Interviewer: What chemical problem does this site on the ribonuclease P protein component from Halieaceae pose?

Designer: It mixes two kinds of surface. Lysines and arginines, with long, flexible, positively charged side chains, lie beside aromatic and aliphatic residues on the target's helices and strands. A minibinder has to accommodate both the charges and the nonpolar patches. All structures and outcomes here come from a structural model, so they are likely but unverified predictions.

Interviewer: The target sequence is: MTDSKQDSSFGRHKRLLTKSDYQHVFDNAPFKASSQSFLLLAKPSLGDTSRLGLVIAKKHIKTAVGRNRVKRQARELFRCQKEGALPLDMILLARSGAGSLDTKFIRIAITKMIEKVQTQASRNVSEHRKANASVAD

The 71-residue starting binder is: ESENYIEVVIPIDNEDDPDRDDELIFRWNKKTKTLTFIDIENASEERAKRLAKEAEDFIPVLGPFFEIEFQ

Predicted complex (target, then binder):
């Protein structure tokens, strides 16, 4: 029954949709991961849920099929983050060469980048809790 | 085919079909360092006109980032 509440209509809820949404992340994104084919920027979400935005250069991924492949993989991996993942707003940018990658390499690259920004975010939370513990007395 | 231009796609939701994306298409001119809104794919004519206004609002957000990333 809970699976029916996670249909595609909740997909808007998990997407960056407006210029303000994108601006929020672009403004001093504290968490970043980069590879030859992708750039991932991340910032703590303003709400309790993570959201994903995409920026895809057609020159780098010329076919609609290729662009849809990147979109599908990014969205799937974003939704399948492990339990306990911090709520982050993320922007994934596809760079030169992204359209020539096979699906396995795309998944590996995006997975590593998501893990990297989640680790950066977790370290930030850990630092905050340590500071609060020393003050709370 | 111009070496001075890059077309960039930003997928956003589709009001009528949550399983589809409307796609905002921008053109970055590397020579003049300007970003122009070009088109919206998968949108009705009425929605495309509304989104064109919203798409212009993306330009000041994206332009500085594109200047760094798409040299």
């Amino acid at each position: 029954m809970t699976d029916s509440k996670q249909d595609s209509s909740f997909g808007r809820h998990k997407r960056l949709l407006t210029k303000s949404d994108y601006q929020h992340v672009f403004d001093n994104a504290p968490f970043k991961a980069s590879s030859q084919s992708f750039l991932l920027l991340a910032k703590p979400s303003l709400g309790d849920t993570s959201r994903l935005g995409l920026v895809i250069a057609k020159k780098h991924i010329k076919t609609a099929v290729g662009r849809n492949r990147v979109k599908r993989q990014a969205r799937e991996l974003f939704r399948c983050q492990k339990e306990g993942a911090l709520p982050l707003d993320m922007i994934l940018l596809a760079r030169s060469g992204a359209g020539s990658l096979d699906t396995k390499f795309i998944r590996i690259a995006i997975t590593k980048m998501i893990e990297k920004v989640q680790t950066q975010a977790s370290r930030n939370v850990s630092e905050h809790r340590k500071a609060n513990a020393s003050v709370a007395d | 085919e111009s070496e001075n231009y890059i077309e960039v796609v930003i997928p956003i939701d589709n009001e009528d079909d949550p399983d589809r994306d409307d796609e905002l298409i921008f053109r970055w001119n590397k020579k003049t360092k300007t970003l122009t809104f070009i088109d919206i794919e998968n949108a009705s004519e009425e929605r495309a006109k509304r989104l064109a206004k919203e798409a212009e609002d993306f330009i000041p957000v994206l332009g500085p980032f594109f200047e760094i990333e798409f040299q």

The first trial changes the binder's Val8 to Tyr and Asp19 to Asn. What do those residues touch?

Designer: Val8, on the binder's first strand, grazes target Val55, Ile56 and Ala57, while Asp19, in a loop, brushes target Ser8. Predicted binding is essentially unchanged, so the starting design remains the parent sequence, the best so far, on which each trial builds. Tyr8 rests against target Val55 and Ala57 and Asn19 makes no lasting contact, with no net gain from the pair.

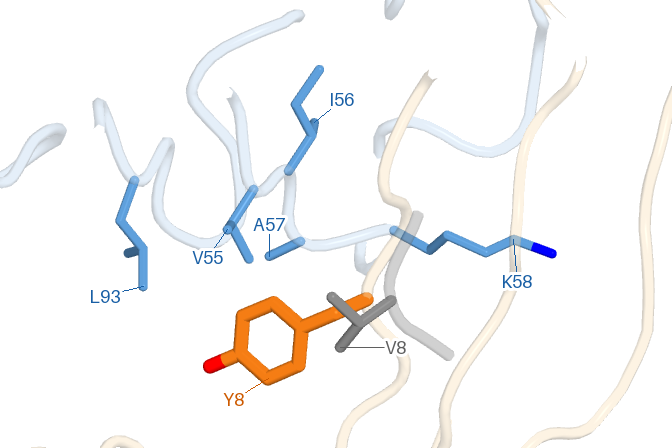
Val8 to Tyr near target Val55, Ile56 and Ala57, with the old side chain gray, the new one orange and target residues blue. Each close-up shows one of several predicted models, with close polar atoms joined by dashes; the text counts only contacts that most of the models share.

Interviewer: What about Val61 to Ile?

Designer: Val61, on the binder's helix, nestles among target Lys19, Tyr22, Gln23 and Phe26. The variant is predicted to bind worse and is dropped. Isoleucine keeps the other contacts but loses Tyr22, which suggests that the spot has little room for an extra carbon.

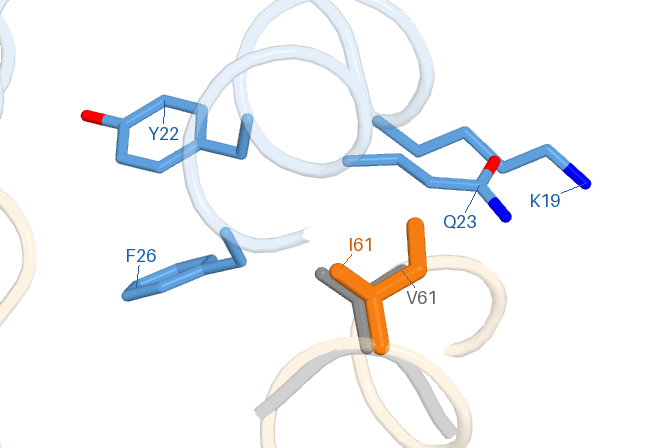
Val61 to Ile beside target Lys19, Tyr22, Gln23 and Phe26.

Interviewer: Further along that helix, what does Glu69 to Lys do?

Designer: Glu69 lies against target Leu93 and forms a salt bridge with target Arg95. The replacement is computed to be unfavorable and is not kept. Lys69 finds no stable partner, and binder Phe65 loses target Leu39. A positive charge near Arg95 is probably unwelcome.

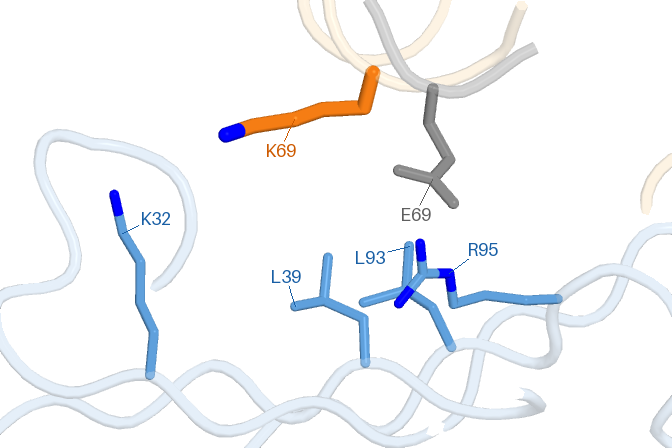
Glu69 to Lys near target Leu39, Leu93 and Arg95.

Interviewer: And Glu7 to Asp, on the first strand?

Designer: Glu7 meets target Lys58 through a backbone hydrogen bond, side-chain packing and a salt bridge. Predicted binding is improved, and Asp7 enters the parent sequence. The salt bridge goes, the hydrogen bond and packing stay, and binder Val9 gains contact with target Arg67. The shorter side chain may let the strand settle better, though the contacts give no clear explanation.

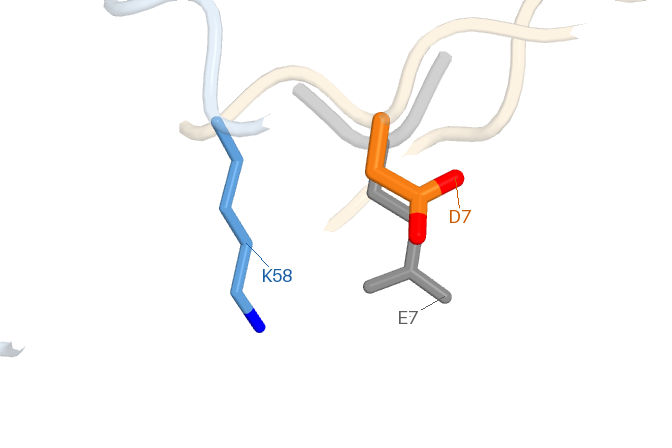
Asp replacing Glu7 next to target Lys58.

Interviewer: How does Lys30 to Glu fare?

Designer: This loop lysine starts out near the like charge of target Lys59, but has no steady contact in the current parent sequence. The reversal is inferior by the score, so Lys30 stays. Glu30 only skims Lys59. Opposite charges might be expected to help, and the contacts do not explain the loss.

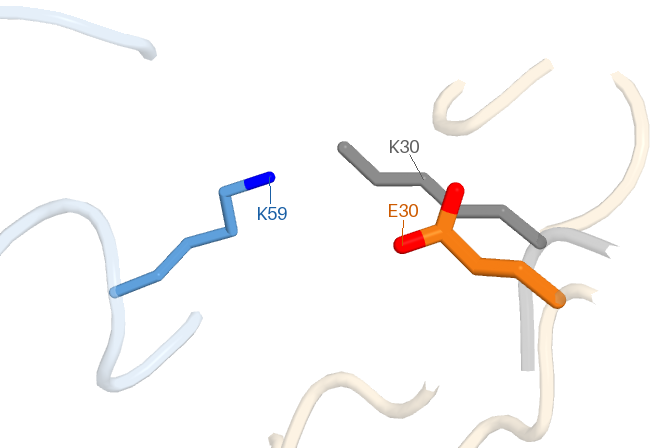
Lys30 to Glu near target Lys59.

Interviewer: What if Glu23 to Asp, Val61 to Phe and Phe66 to Leu come together?

Designer: Glu23, on the second strand, forms salt bridges with target Arg67 and Lys71. Val61 sits in its helical niche, and Phe66 leans on target Val55. This combination is predicted to bind worse and is set aside. Asp23 reaches only Lys71, Phe61 loses target Lys19, and Leu66 scarcely meets Val55. Any of these could contribute.

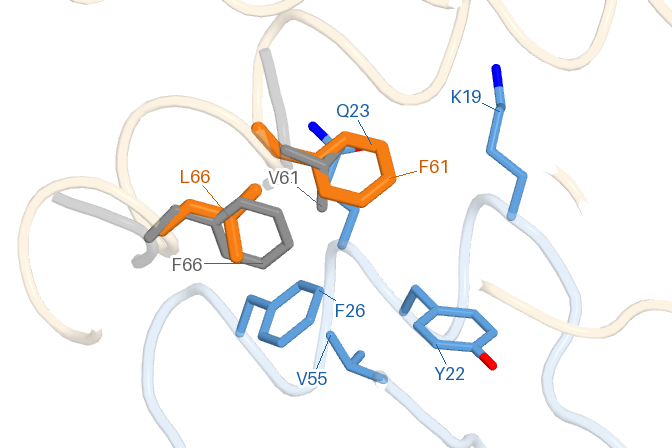
Val61 to Phe and Phe66 to Leu, with target Lys19, Tyr22, Gln23, Phe26 and Val55.

Interviewer: What happens with Phe70 to Val?

Designer: Phe70, near the end of the helix, covers target Ala57 and Leu93. Predicted binding is sharply reduced, and the phenylalanine stays. Val70 holds no steady contact, while binder Phe65 loses target Leu39 and binder Glu69 loses Leu93. The large ring probably helps seat this end of the helix on the target's sheet.

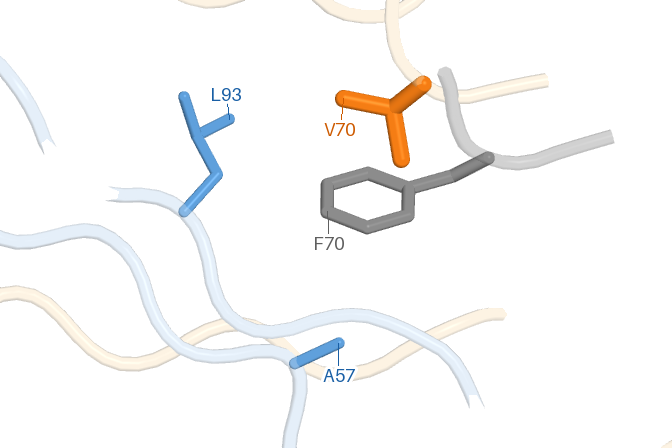
Phe70 to Val near target Ala57 and Leu93.

Interviewer: Take Val8 to Tyr, Asp13 to Pro and Ile59 to Val as a group.

Designer: Val8 lightly touches the target's strand. Asp13 forms a salt bridge with target Arg12 and lies against target Leu17, and Ile59, on the helix, has no regular target partner. The group is computed to be favorable, and all three join the parent sequence. Tyr8 covers target Val55 and Ala57, Pro13 fits against target Arg15 and Leu17 with a backbone hydrogen bond to Arg12, and Val59 remains uninvolved. Proline's rigid ring is a plausible contributor, since Tyr8 brings no gain in its earlier pairing, but no trial isolates it.

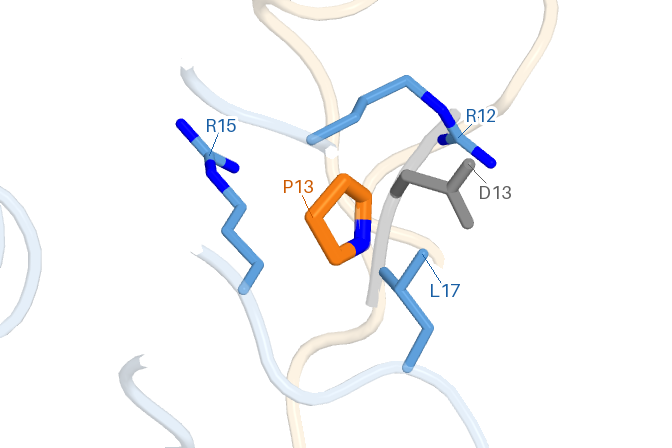
Asp13 to Pro among target Arg12, Arg15 and Leu17.

Interviewer: What comes of Glu15 to Ser with Phe66 to Tyr?

Designer: Glu15, in a loop, just grazes target Arg12, and Phe66 rests on target Val55. The pair is predicted to bind much worse and is discarded. Ser15 loses touch, Tyr66 hardly reaches Val55, and binder Pro13 and Phe65 also shed contacts. A hydroxyl may be hard to accommodate on this nonpolar patch, though both replacements are in play.

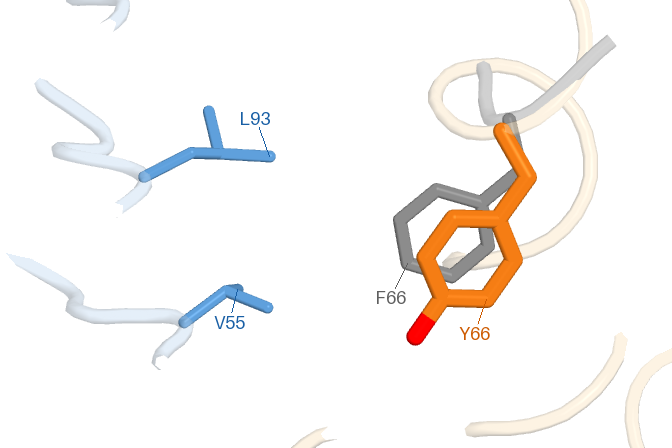
Phe66 to Tyr beside target Val55 and Leu93.

Interviewer: And Phe58 to Gln with Glu69 to Thr?

Designer: Binder Phe58, on the helix, presses against target Thr18, Lys19 and Tyr22, while Glu69 pairs with target Arg95. The result is far inferior by the score, and neither is kept. Gln58 trades that packing for a hydrogen bond to the backbone of target Leu17, Thr69 merely brushes target Leu93, and binder Ile10 loses Tyr22. Disruption of the nonpolar cluster around Tyr22 is a likely cause.

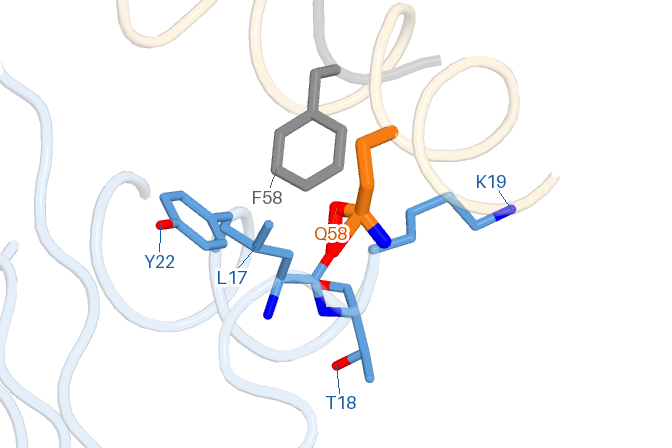
Phe58 to Gln near target Leu17, Thr18, Lys19 and Tyr22.

Interviewer: What does Ile12 to Val do alone?

Designer: Ile12, on the first strand, makes glancing contact with target Leu16, Leu17 and Tyr22. Predicted binding is about the same, so the parent sequence stands. Val12 grazes target Arg15 instead, and binder Pro13 loses its hydrogen bond to target Arg12. Apparently neither the extra carbon nor that bond is essential.

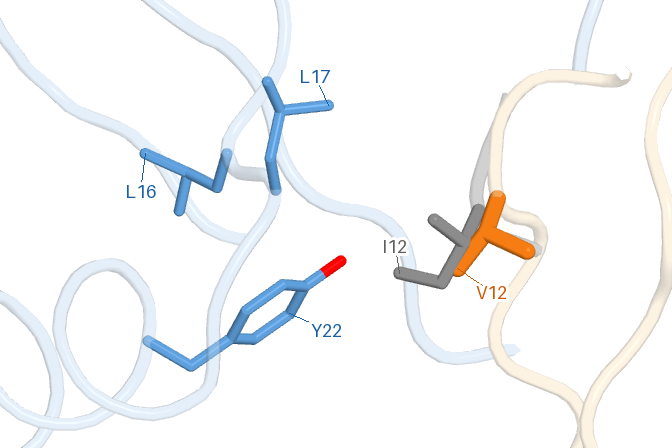
Ile12 to Val with target Leu16, Leu17 and Tyr22.

Interviewer: Suppose Ile12 to Val comes with Glu15 to Pro and Asp57 to Glu.

Designer: Ile12 and Glu15 touch the target only lightly, and Asp57, on the helix, lies against target Lys19. Predicted binding is reduced, and the set is dropped. Glu57 still meets Lys19, but Val12 and Pro15 have no stable contacts. Since Val12 alone is neutral, suspicion falls on the other replacements, perhaps on proline constraining the loop.

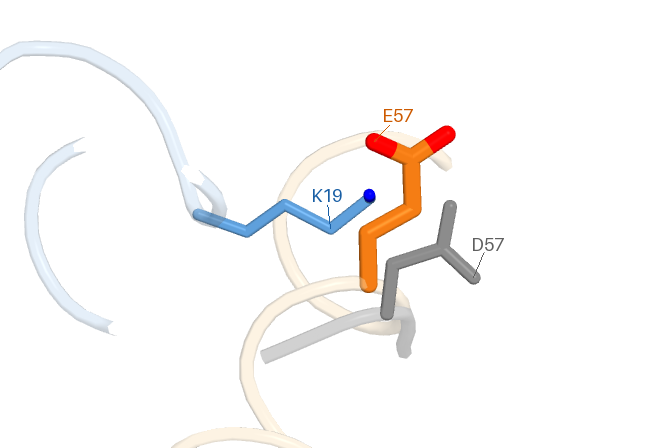
Asp57 to Glu beside target Lys19.

Interviewer: How about Glu1 to Phe, Glu15 to Arg and Val61 to Phe?

Designer: Glu1 rests on target Lys59 and hydrogen-bonds to target Ser96. Glu15 skims target Arg12, and Val61 occupies its niche by target Tyr22 and Phe26. Together the replacements are computed to be strongly unfavorable, and none is retained. Phe1 and Arg15 of the binder find no lasting partners, and Phe61 loses both target rings. Crowding at position 61 would fit the earlier trials, and added positive charge may also hurt.

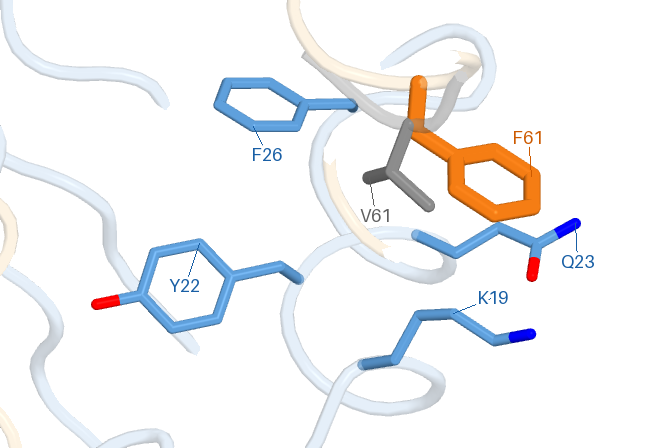
Val61 to Phe among target Lys19, Tyr22, Gln23 and Phe26.

Interviewer: What if Glu1, Val9 and Glu15 each change to Ser?

Designer: The glutamates have the contacts just described. Val9 shares a backbone hydrogen bond with target Ile56 and lies against target Lys58. Predicted binding is roughly unchanged, and the parent sequence stays. Ser9 preserves both interactions, while Ser1 and Ser15 make only faint contact. Position 9 seems to work largely through its backbone. Tolerance of Ser15 also points toward Tyr66 as the trouble in their shared trial.

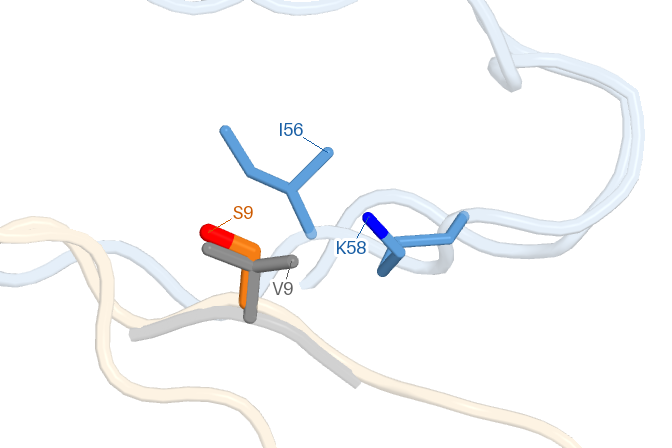
Val9 to Ser next to target Ile56 and Lys58.

Interviewer: What about Ile38 to Val with Pro64 to Ala?

Designer: Neither Ile38, on the third strand, nor Pro64, in the helix, has a steady target contact. The pair is predicted to bind better, and both are carried forward. The new residues also stay clear of the target. Elsewhere, binder Glu69 gains target Leu39, while binder Val61 and Phe65 lose target Tyr22 and Leu93, respectively. Alanine restores a backbone NH and may regularize the helix, but the contacts do not explain the gain or assign credit.

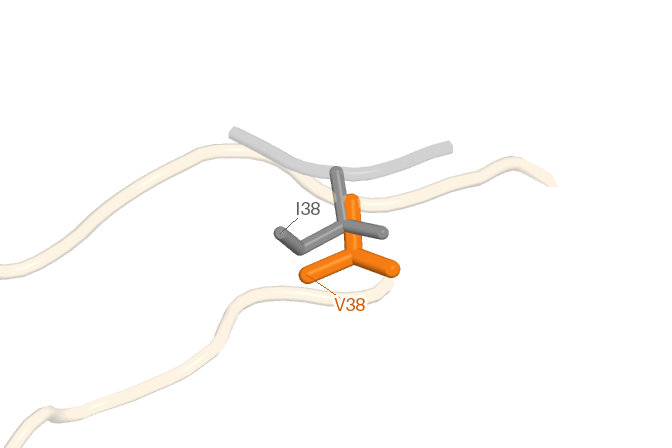
Ile38 to Val, with no target residue close enough to be drawn.

Interviewer: And Ile6 to Val?

Designer: Ile6, on the first strand, just reaches target Ala57 and Ser96. The replacement is computed to be neutral and is not adopted. Val6 makes the same light contacts, so the extra carbon probably does little.

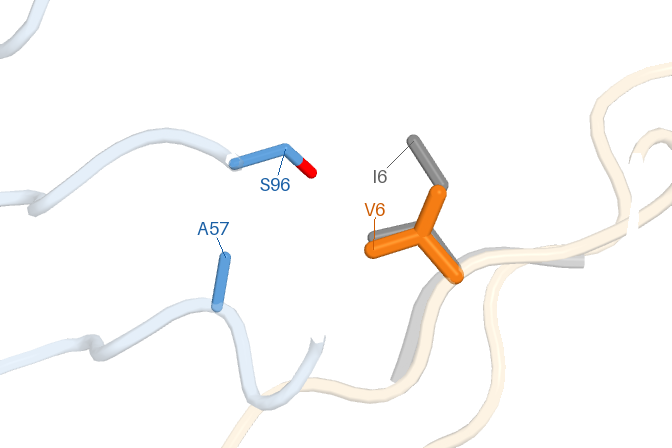
Ile6 to Val near target Ala57 and Ser96.

Interviewer: What follows from Ile12 to Val with Glu69 to Leu?

Designer: Ile12 now rests on target Leu17, and Glu69 touches target Leu39 while pairing with target Arg95. This variant is superior by the score and becomes the parent sequence. Val12 brushes target Arg15, and Leu69 lightly touches Leu39 and target Leu93, with no salt bridge. Val12 is neutral in an earlier parent sequence, so leucine is the likelier contributor. It may suit its nonpolar neighbors, although contacts this slight hardly account for the gain.

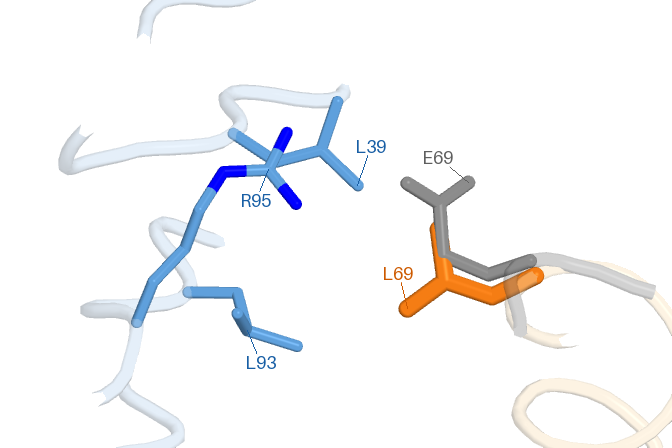
Glu69 to Leu beside target Leu39, Leu93 and Arg95.

Interviewer: Consider Val9 to Leu, Ile10 to Leu and Phe58 to Asn.

Designer: Val9 bonds to the backbone of target Ile56 and touches target Lys58 and Arg67. Ile10 contacts target Tyr22 and Val55, and Phe58 covers target Thr18, Lys19 and Tyr22. Predicted binding is greatly reduced, and the set is rejected. The model cannot place this binder reliably, so no new contacts can be described. Altering the pairing strand while making position 58 polar may undermine both supports at once.

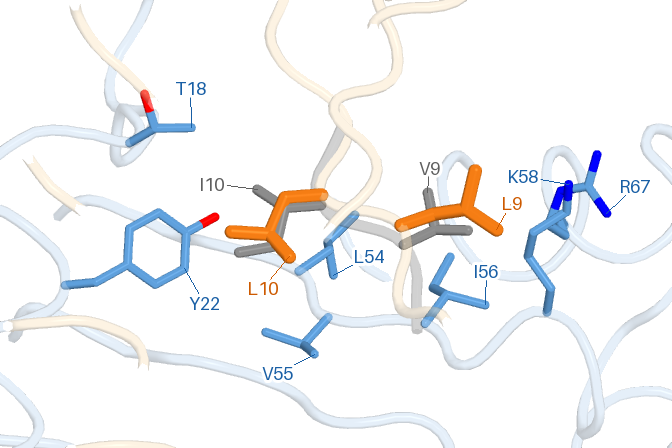
Val9 to Leu and Ile10 to Leu, with target Tyr22, Val55, Ile56, Lys58 and Arg67.

Interviewer: How do Arg47 to Thr and Phe58 to Met fare?

Designer: Arg47, on the helix, has no regular target partner, and Phe58 sits as before. Predicted binding is little changed, so the parent sequence holds. Thr47 stays uninvolved, and Met58 keeps target Lys19 and Tyr22 but loses Thr18. Set beside the glutamine and asparagine trials, this suggests that position 58 needs nonpolar bulk more than an aromatic ring.

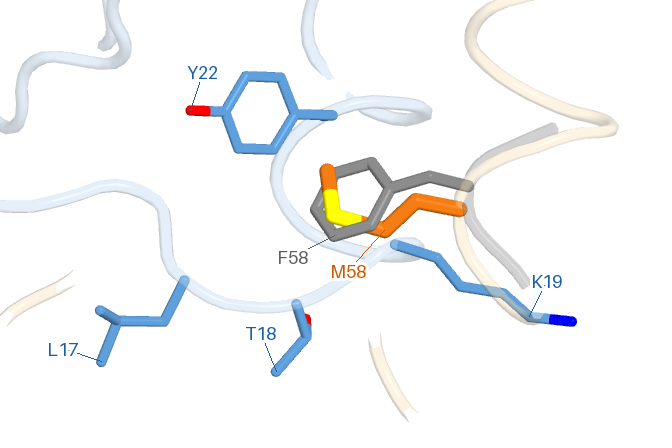
Phe58 to Met near target Leu17, Thr18, Lys19 and Tyr22.

Interviewer: Which design is best overall?

Designer: The one carrying Asp7, Tyr8, Val12, Pro13, Val38, Val59, Ala64 and Leu69. It is predicted to bind far better than the starting design, with a confidently modelled interface.

Its sequence is: ESENYIDYVIPVPNEDDPDRDDELIFRWNKKTKTLTFVDIENASEERAKRLAKEAEDFVPVLGAFFEILFQ

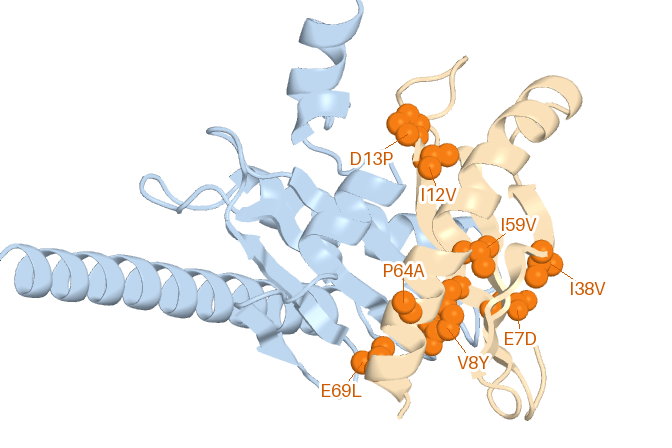
The whole final complex, with the target pale blue, the binder pale orange and side chains that differ from the start as orange spheres.

Interviewer: What does this target want from a binder?

Designer: The predictions favor a strand that pairs with the target's backbone, through binder Asp7 and Val9 against target Lys58 and Ile56. Along it, binder Tyr8, Ile10, Pro11 and Pro13 supply packing. Acidic side chains at binder positions 21, 23 and 41 meet target Arg15, Lys58, Arg67, Lys71 and Arg75, although the salt bridges at binder positions 7, 13 and 69 appear dispensable.

On the binder's helix, the predictions favor nonpolar residues of the appropriate size: Phe or Met at 58 against target Tyr22, compact Val at 61 against target Phe26, and Leu62, Phe65 and Phe66 over the neighboring nonpolar surface. Phe70 is worth keeping, even though it has no steady contact in the final model. They argue against a larger residue at 61, valine at 70 and lysine at 69, and, less certainly because those replacements come in combinations, against polar groups at 58 and 66.